A minibinder for a Mesorhizobium acyl-CoA thioesterase

Target, an acyl-CoA thioesterase from Mesorhizobium: MGRAMVQPSISSPRGNQSPLDVGASDELSGAKMILLTRAVVQPWNCDMMGHMTTRFYVAFFDDAINILLGQATGWAPTTPEWADRGWADVRHEIDFVGEVPSGVIVEIHGTVRTVGRTSIQTDYEMRRLHGGELAAKLAAKTVFFNLAERKSTPLTEPMLERLKSWMTPAAAPSHGGDA

Starting minibinder, 94 residues: GKKKAKYTLEELEPIMLEELAKLYEKHKAEAAAAGGGDATEFFDDDLFYAEGGQIMKRLEKENNAEADPDLAIIFTLADKNYIIFEVALEQRRQ

Modelled complex:
């Protein structure tokens, strides 16, 4: 089974670092991303070649999504306040960029790209803790849901205010830095 | 010199906000025409952000904003989307 998914190692994937100038898409890398979670890749996350399987890339991204939703909106699914509210994932686009061996620690950072009436679009990067090598990227669209009525529902005013501050993270000295 | 921004941030901001507000109202009207009782129920957020981004890109280019570091910051993807969201939030509250 070699490294068929990760990279044709010499081709110039858009993964960890584009070796080519991206030119007209300079805006793609301007956003400040927030650390959401870290995970140690375990032997049971891997195939017999010792590399993390697609299933567990998705599982770790799912954890990161839940963490982002709570941090960015104040949503807490285990509380009475939110008992009949949830999220429905409408679209996930995942780029699998680099293989991850057992024992590696990965970090997932994320940001809010857009906020709609009932939905948000979010972006995530999974990177190795040591060295920062990009393993995967996710773009997600998630819809806020009234579970009792089984339909999308508007984001609340408190959620919108919290998302507003999250869209422009104050983490960098010049832009999106800590305020 | 010759590559100067046409407007300062203070001059450009109201232009930008007005164009985005008009865009929001256009999308709201289109959503209402699409047969919604609640006009905003059929609001196409993805299209709104795409068209808002095009307005911002046009204003950046027409204003030579990249020549002014203070202006260039607001035309990054994150700041453009933040501005578009702020306008949507304000219009939604009306």
């Amino acid at each position: 089974m070699g490294r068929a998914m990760v990279q044709p190692s010499i081709s110039s994937p858009r993964g960890n670092q584009s070796p080519l100038d991206v030119g007209a898409s300079d805006e793609l890398s301007g956003a400040k991303m927030i650390l959401l979670t870290r995970a140690v890749v375990q032997p049971w996350n891997c195939d017999m070649m010792g590399h993390m399987t697609t299933r567990f890339y998705v599982a770790f991204f799912d954890d990161a999504i839940n963490i982002l939703l709570g941090q960015a909106t104040g949503w807490a699914p285990t509380t009475p306040e939110w008992a009949d509210r949830g999220w429905a994932d409408v679209r996930h686009e995942i780029d699998f960029v680099g293989e991850v061996p057992s024992g590696v620690i990965v970090e997932i950072h994320g940001t809010v790209r857009t906020v709609g009436r009932t939905s948000i679009q979010t972006d995530y990067e999974m990177r190795r803790l040591h060295g920062g090598e990009l393993a995967a990227k996710l773009a997600a669209k998630t819809v806020f849901f009234n579970l009792a009525e089984r339909k999308s529902t508007p984001l609340t005013e408190p959620m919108l205010e919290r998302l507003k501050s999250w869209m422009t993270p104050a983490a960098a000295p010049s832009h999106g830095g800590d305020a | 010199g010759k590559k100067k921004a046409k407007y300062t941030l203070e001059e450009l901001e109201p232009i930008m906000l007005e164009e985005l507000a008009k865009l929001y109202e256009k999308h709201k009207a289109e959503a209402a025409a699409a047969g919604g009782g609640d006009a905003t129920e059929f609001f196409d957020d993805d299209l709104f952000y795409a068209e808002g981004g095009q307005i911002m890109k046009r204003l950046e280019k027409e204003n030579n904003a990249e020549a002014d570091p203070d202006l260039a910051i607001i035309f990054t993807l994150a700041d453009k989307n933040y501005i578009i969201f702020e306008v949507a939030l304000e219009q939604r509250r009306q």

The site joins a target strand and loop, R113 to R117, with a target helix, E157 to M167. Its hydrophobic middle includes target V115, L160 and M167, and charged side chains line its edges. From the binder's second helix, D45 and Y49 hydrogen-bond to the target backbone and D46 pairs with target K141. From the third, Y82, F85 and L89 cover the hydrophobic patch, while E86 and R93 meet opposite charges. Below, residues are the binder's unless marked as the target's.

All structures and outcomes here are computed, and none has been measured in a laboratory. Each mutant is built on and compared with the running best, initially the starting design.

1. Replacing D with S at position 45, K with F at 57, I with H at 73 and R with K at 92 is expected to give a much weaker binder. D45 hydrogen-bonds to the backbone of target R117, and R92 to that of target L155. Serine is shorter than aspartate and lysine lacks arginine's broad donor group, so both bonds may suffer, although the mutant has no reliable pose to confirm this. K57 and I73 make no consistent target contact.

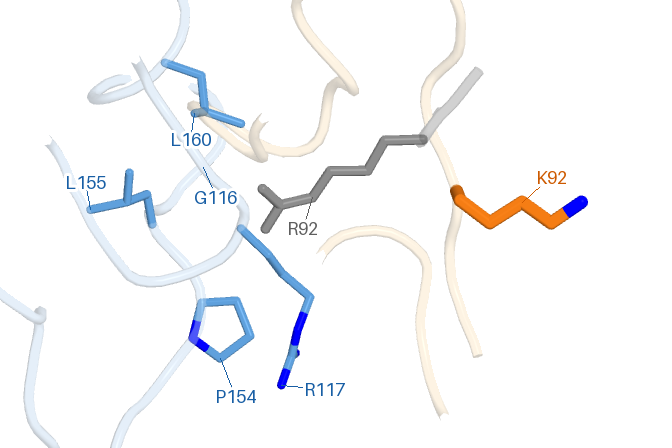
R to K at position 92, overlaid on the earlier pose near target L155 and L160, with the old side chain gray, the new one orange and target residues blue. Dashes in these pictures mark polar contacts in a single prediction; the description keeps to bonds found in a majority of the models.

2. With D to Q at position 79 alone, the mutant is expected to be a much weaker binder. The replacement removes a charge from the third helix, but D79 has no lasting contact with the target and Q79 cannot be placed with confidence. The contacts do not explain the loss.

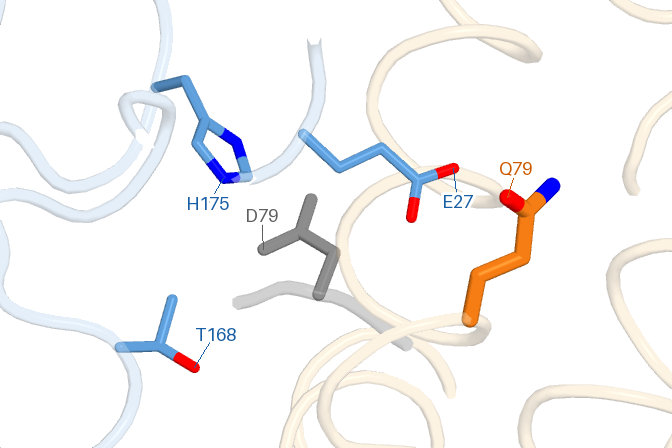
D to Q at position 79, overlaid on the earlier pose, with target E27, T168 and H175.

3. E to Y at position 41 and R to I at 92 together are expected to make a far weaker binder. Loop residue E41 only grazes target R117, whereas R92 lies against target L160 and bonds to the nearby backbone. Isoleucine cannot donate that side-chain hydrogen bond, but the pose is uncertain and either replacement could be responsible.

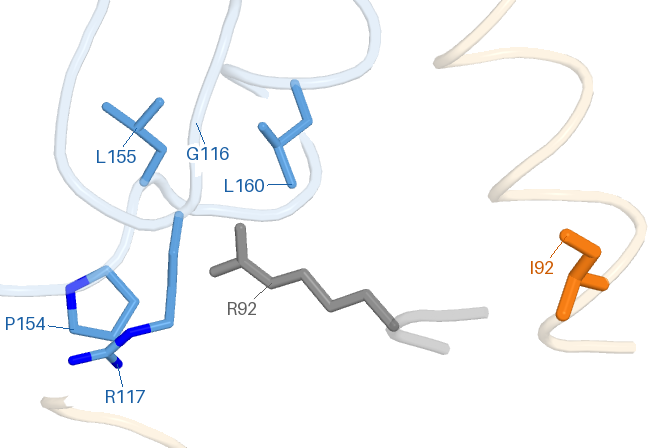
R to I at position 92, set on the earlier pose beside target L155 and L160.

4. The mutant carrying T to L at position 76, K to H at 80, Y to T at 82 and R to E at 92 is expected to be a much weaker binder. No dependable pose emerges. Threonine probably cannot cover target M167 and T168 as the Y82 ring does, and glutamate cannot donate the hydrogen bond of R92. T76 and K80 have no regular target partners to lose.

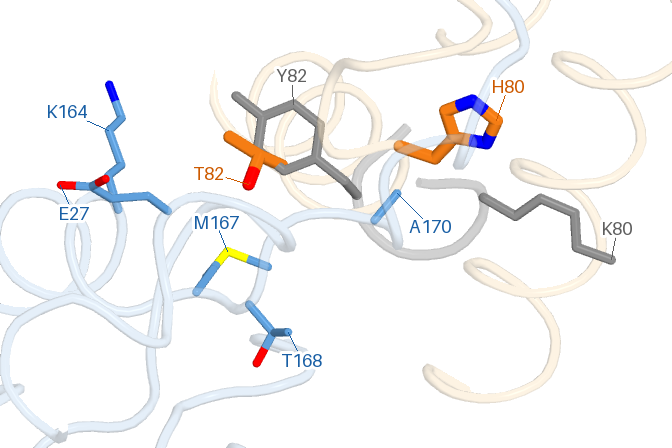
Y to T at position 82 and K to H at 80, with target E27, K164, M167 and T168.

5. E to R at position 60 is expected to yield a stronger binder, which becomes the running best. Neither side chain at this second-helix position holds a steady contact with the target. The charge reversal might act at a distance, since acidic target E27 lies in the vicinity, but no direct contact accounts for the gain.

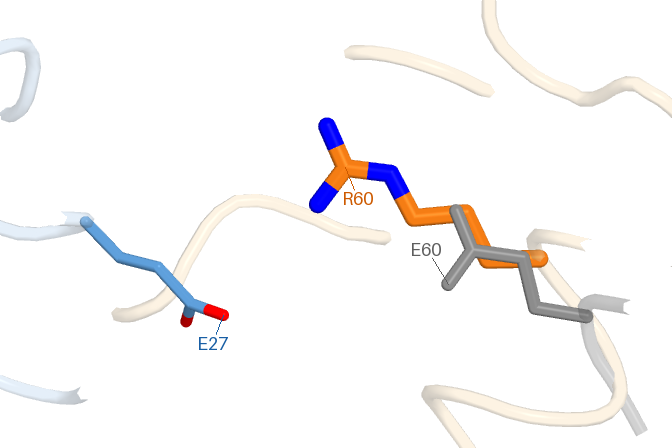
E to R at position 60, with target E27.

6. Combining A to D at position 50, L to D at 77, Y to F at 82 and R to K at 93 is expected to produce a much weaker binder. In the running best, L77 rests on target E27, L28 and R113, Y82 on target K164, M167 and T168, and R93 forms salt bridges with target E157 and E161. A50 has no stable contact. The aromatic ring and positive charge are conserved, but without a trustworthy pose the cause stays open.

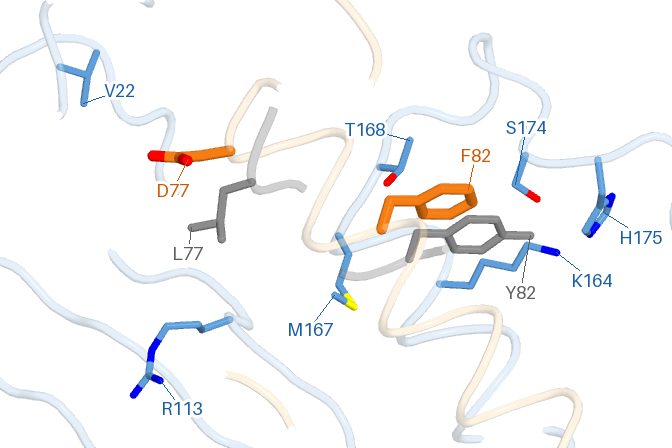
Y to F at position 82 and L to D at 77, with target R113, K164, M167 and T168.

7. After I to L at position 74, L to M at 77, Y to Q at 82 and L to Y at 89, the design is expected to be a far weaker binder. The pose moves. M77 retains only target E27, Q82 hydrogen-bonds to target T168 but leaves target K164 and M167, and T40 stops leaning on target R117. Y89 gains hydrogen bonds to target E157 and E161, while position 74 stays unengaged. The new polar contacts apparently fail to repay the lost packing.

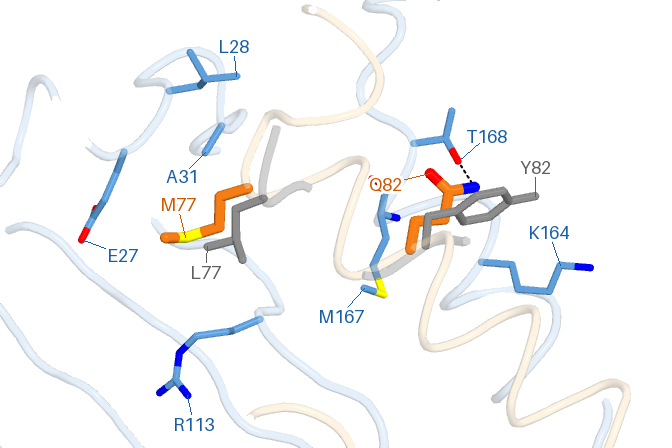
Y to Q at position 82 and L to M at 77, with target E27, L28, M167 and T168.

8. With T to D at position 40 and L to D at 77, a much weaker binder is expected. Loop residue T40 touches target R117 and hydrogen-bonds to it through its own backbone, and L77 lies against target E27 and L28. In that arrangement an aspartate at 77 would face an acid and a hydrophobic side chain, plausibly a poor match, though the mutant's own arrangement is unresolved.

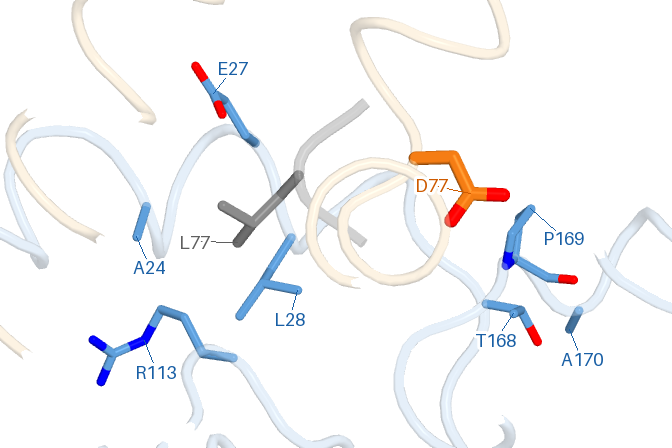
L to D at position 77, overlaid on the earlier pose, with target E27, L28 and R113.

9. A mutant with D to H at position 46, A to L at 50, L to H at 77 and R to Q at 92 is expected to be a much weaker binder. D46 hydrogen-bonds to target Q121 and forms a salt bridge with target K141, which histidine cannot reproduce. The packing of L77 may suffer too, whereas R92 now only brushes the target and A50 has no partner there. The complex is too uncertain to separate these effects.

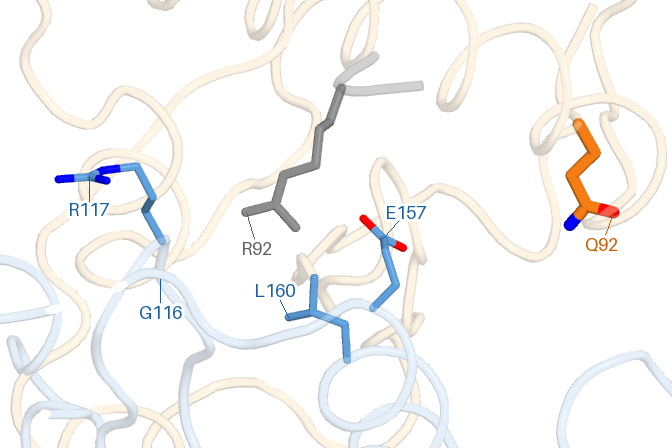
R to Q at position 92, set on the earlier pose near target R117, E157 and L160.

10. D to T at position 46 with Y to F at 49 is expected to make a far weaker binder. Y49 lies over target T114 and V115 and hydrogen-bonds to the latter's backbone. Phenylalanine keeps the ring without the hydroxyl, and threonine lacks the charge that pairs with target K141. No reliable pose results, which suggests that at least one of these polar contacts helps to locate the second helix.

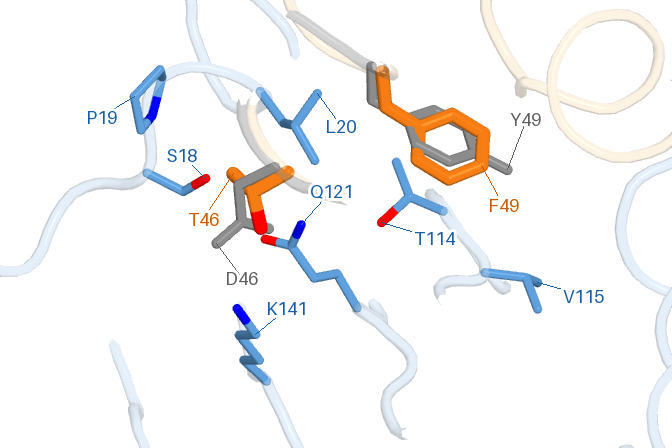
D to T at position 46 and Y to F at 49, overlaid on the earlier pose, with target T114, V115, Q121 and K141.

11. Given D to N at position 79 and N to I at 81, the design is expected to be a much weaker binder. In the running best, D79 touches target P169, and N81 sits against target R113 and hydrogen-bonds to its backbone. Isoleucine has no amide for that bond, a possible cause that the paired replacements and doubtful pose leave unproven.

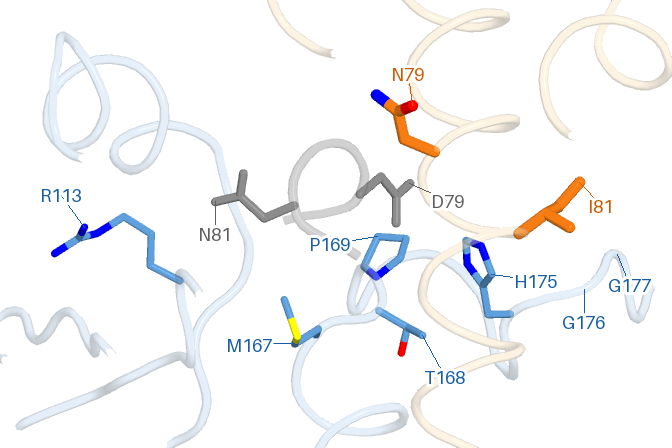
D to N at position 79 and N to I at 81, set on the earlier pose near target R113 and P169.

12. The mutant with L to A at position 9, T to D at 40, L to D at 77 and D to Q at 79 is expected to be a stronger binder, and all four replacements are carried forward. In a shifted pose, D77 trades the leucine's packing for side-chain and backbone hydrogen bonds with target S29. A78 adds a backbone bond to the same serine and meets target G30. D40 keeps the backbone bond to target R117, while A9 and Q79 make no steady contact. Three of these replacements appear in mutants 2 and 8, both predicted to be much weaker, so their effect seems to depend on the surrounding sequence and the pose it permits. None can take the credit alone.

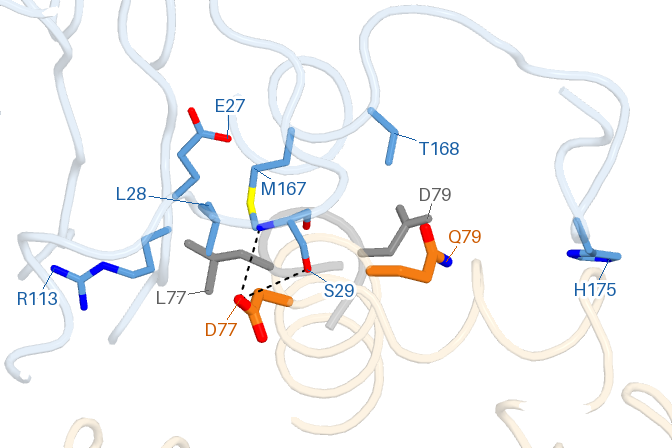
L to D at position 77 and D to Q at 79, with target E27, L28 and S29.

13. R to P at position 93 is expected to give a weaker binder. The salt bridges to target E157 and E161 vanish, and proline puts nothing in their place. This acidic edge probably favors a positive side chain, although proline may also disturb the end of the third helix.

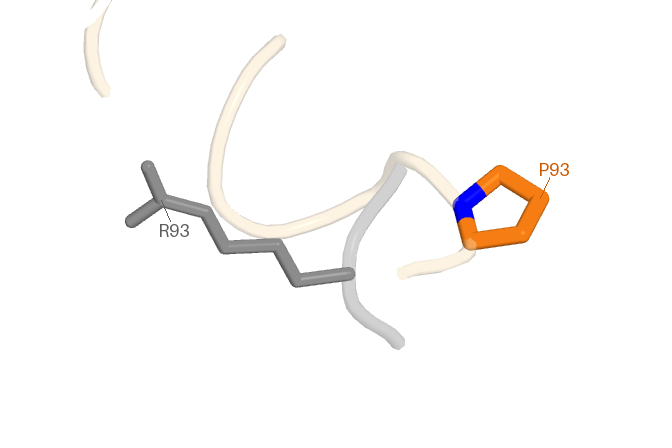
R to P at position 93, with the old binder overlaid on the new pose and no target residue near enough to draw.

14. With E to K at positions 25 and 30, P to E at 69 and T to D at 76, the mutant is expected to be a much weaker binder. Of the replaced residues only T76, in the loop before the third helix, touches the target, at G30. D76 loses that contact, the binder shifts, and the backbone-to-backbone bonds from D77 and A78 to target S29 break. Disruption here is a likely cause, though the other charge changes may contribute.

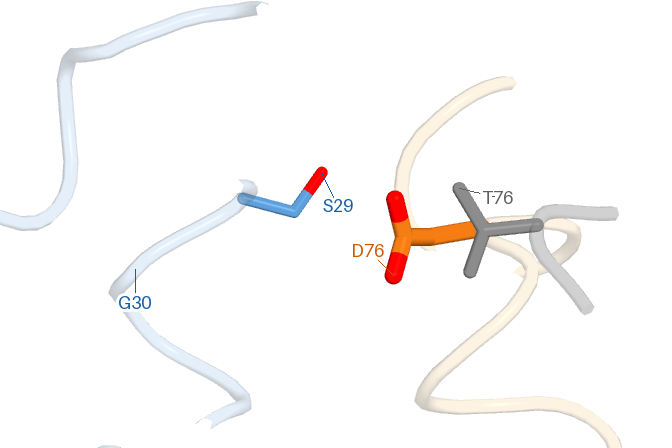
T to D at position 76, with target S29 and G30.

15. D to Q at position 46, D to L at 70, N to A at 81 and R to N at 93 are together expected to make a far weaker binder. D70 has no regular target contact, but the other replacements remove the charges that pair with target K141, E157 and E161 and the amide that bonds to the backbone of target R113. The mutant has no well-defined pose, perhaps because several polar anchors go at once.

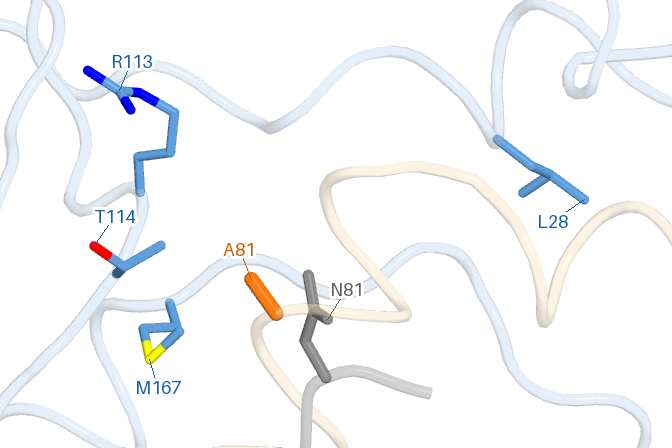
N to A at position 81, with target R113 and T114.

16. Replacing L with K at position 17 and I with D at 74 is expected to give a stronger binder, the new running best. K17, in the first helix, makes no consistent target contact, and D74 just reaches target S174, where I74 has no steady partner. The pose adjusts and D40 settles against target R117. These modest changes explain the gain only in part and single out neither replacement.

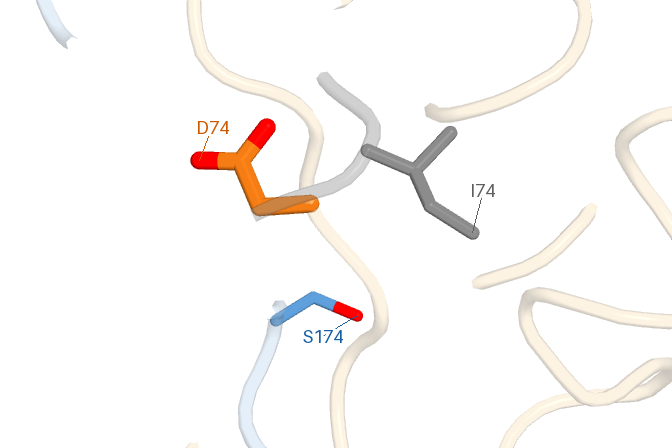
I to D at position 74 near target S174, with the old binder overlaid on the new pose.

17. The mutant with L to A at position 47, L to E at 71, D to V at 74 and T to S at 76 is expected to be about as strong a binder, so the running best stands. E71 and V74 use their backbones to hydrogen-bond to target H175 and S174, and R60 pairs with target D26. S76 meets target L28 instead of S29 and G30, and position 47 remains uninvolved. Meanwhile D77 loses its packing against target L28 and a bond to target S29, and nears the like charge of target E27. Gains and losses appear to cancel.

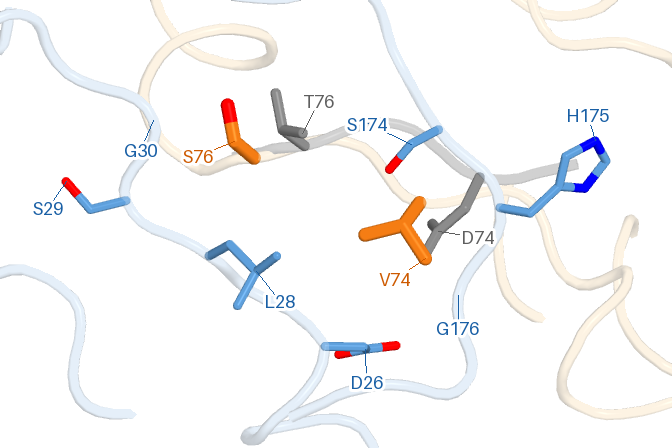
T to S at position 76 and D to V at 74, with target L28, S29, G30 and S174.

The best design overall is mutant 16, which is expected to be a much stronger binder than the start. It differs from the start by carrying A9, K17, D40, R60, D74, D77 and Q79.

Its sequence: GKKKAKYTAEELEPIMKEELAKLYEKHKAEAAAAGGGDADEFFDDDLFYAEGGQIMKRLRKENNAEADPDLAIDFTDAQKNYIIFEVALEQRRQ

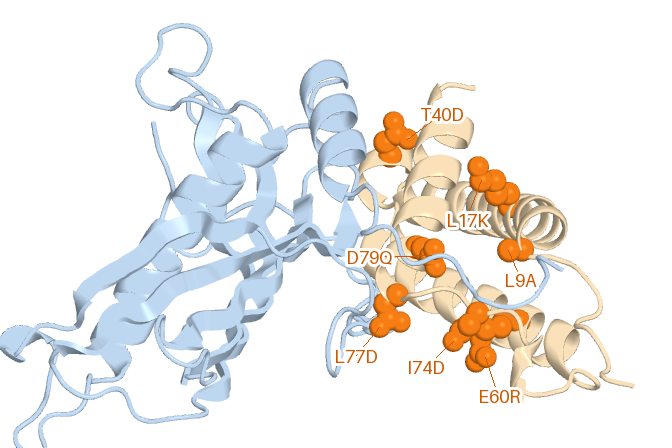
The whole final complex, with the target pale blue, the binder pale orange and side chains that differ from the start as orange spheres.

The predictions favor a hydrophobic face on the third helix, held in register by polar contacts. F85 sits among target V115, L160, L163, K164 and M167, flanked by aromatic Y82 and aliphatic L89, while E86 pairs with target K164. F85 and E86 are never replaced, so their roles rest on the modelled structure alone. Around this center, the favored design has an acid at 46 for target Q121 and K141, arginine at 93 for target E157 and E161, and side chains that hydrogen-bond to the target backbone: D45, Y49 and N81. The backbone at 40 holds target R117, and T76, D77 and A78 fit the target loop at S29 and G30, although aspartate at 77 is favored only in some sequence contexts.

The predictions disfavor proline at 93 and combinations that strip polar anchors, give up the ring at 82 or break the backbone pairing with target S29. Most of this evidence comes from grouped replacements, so it supports the overall pattern more firmly than any single side chain.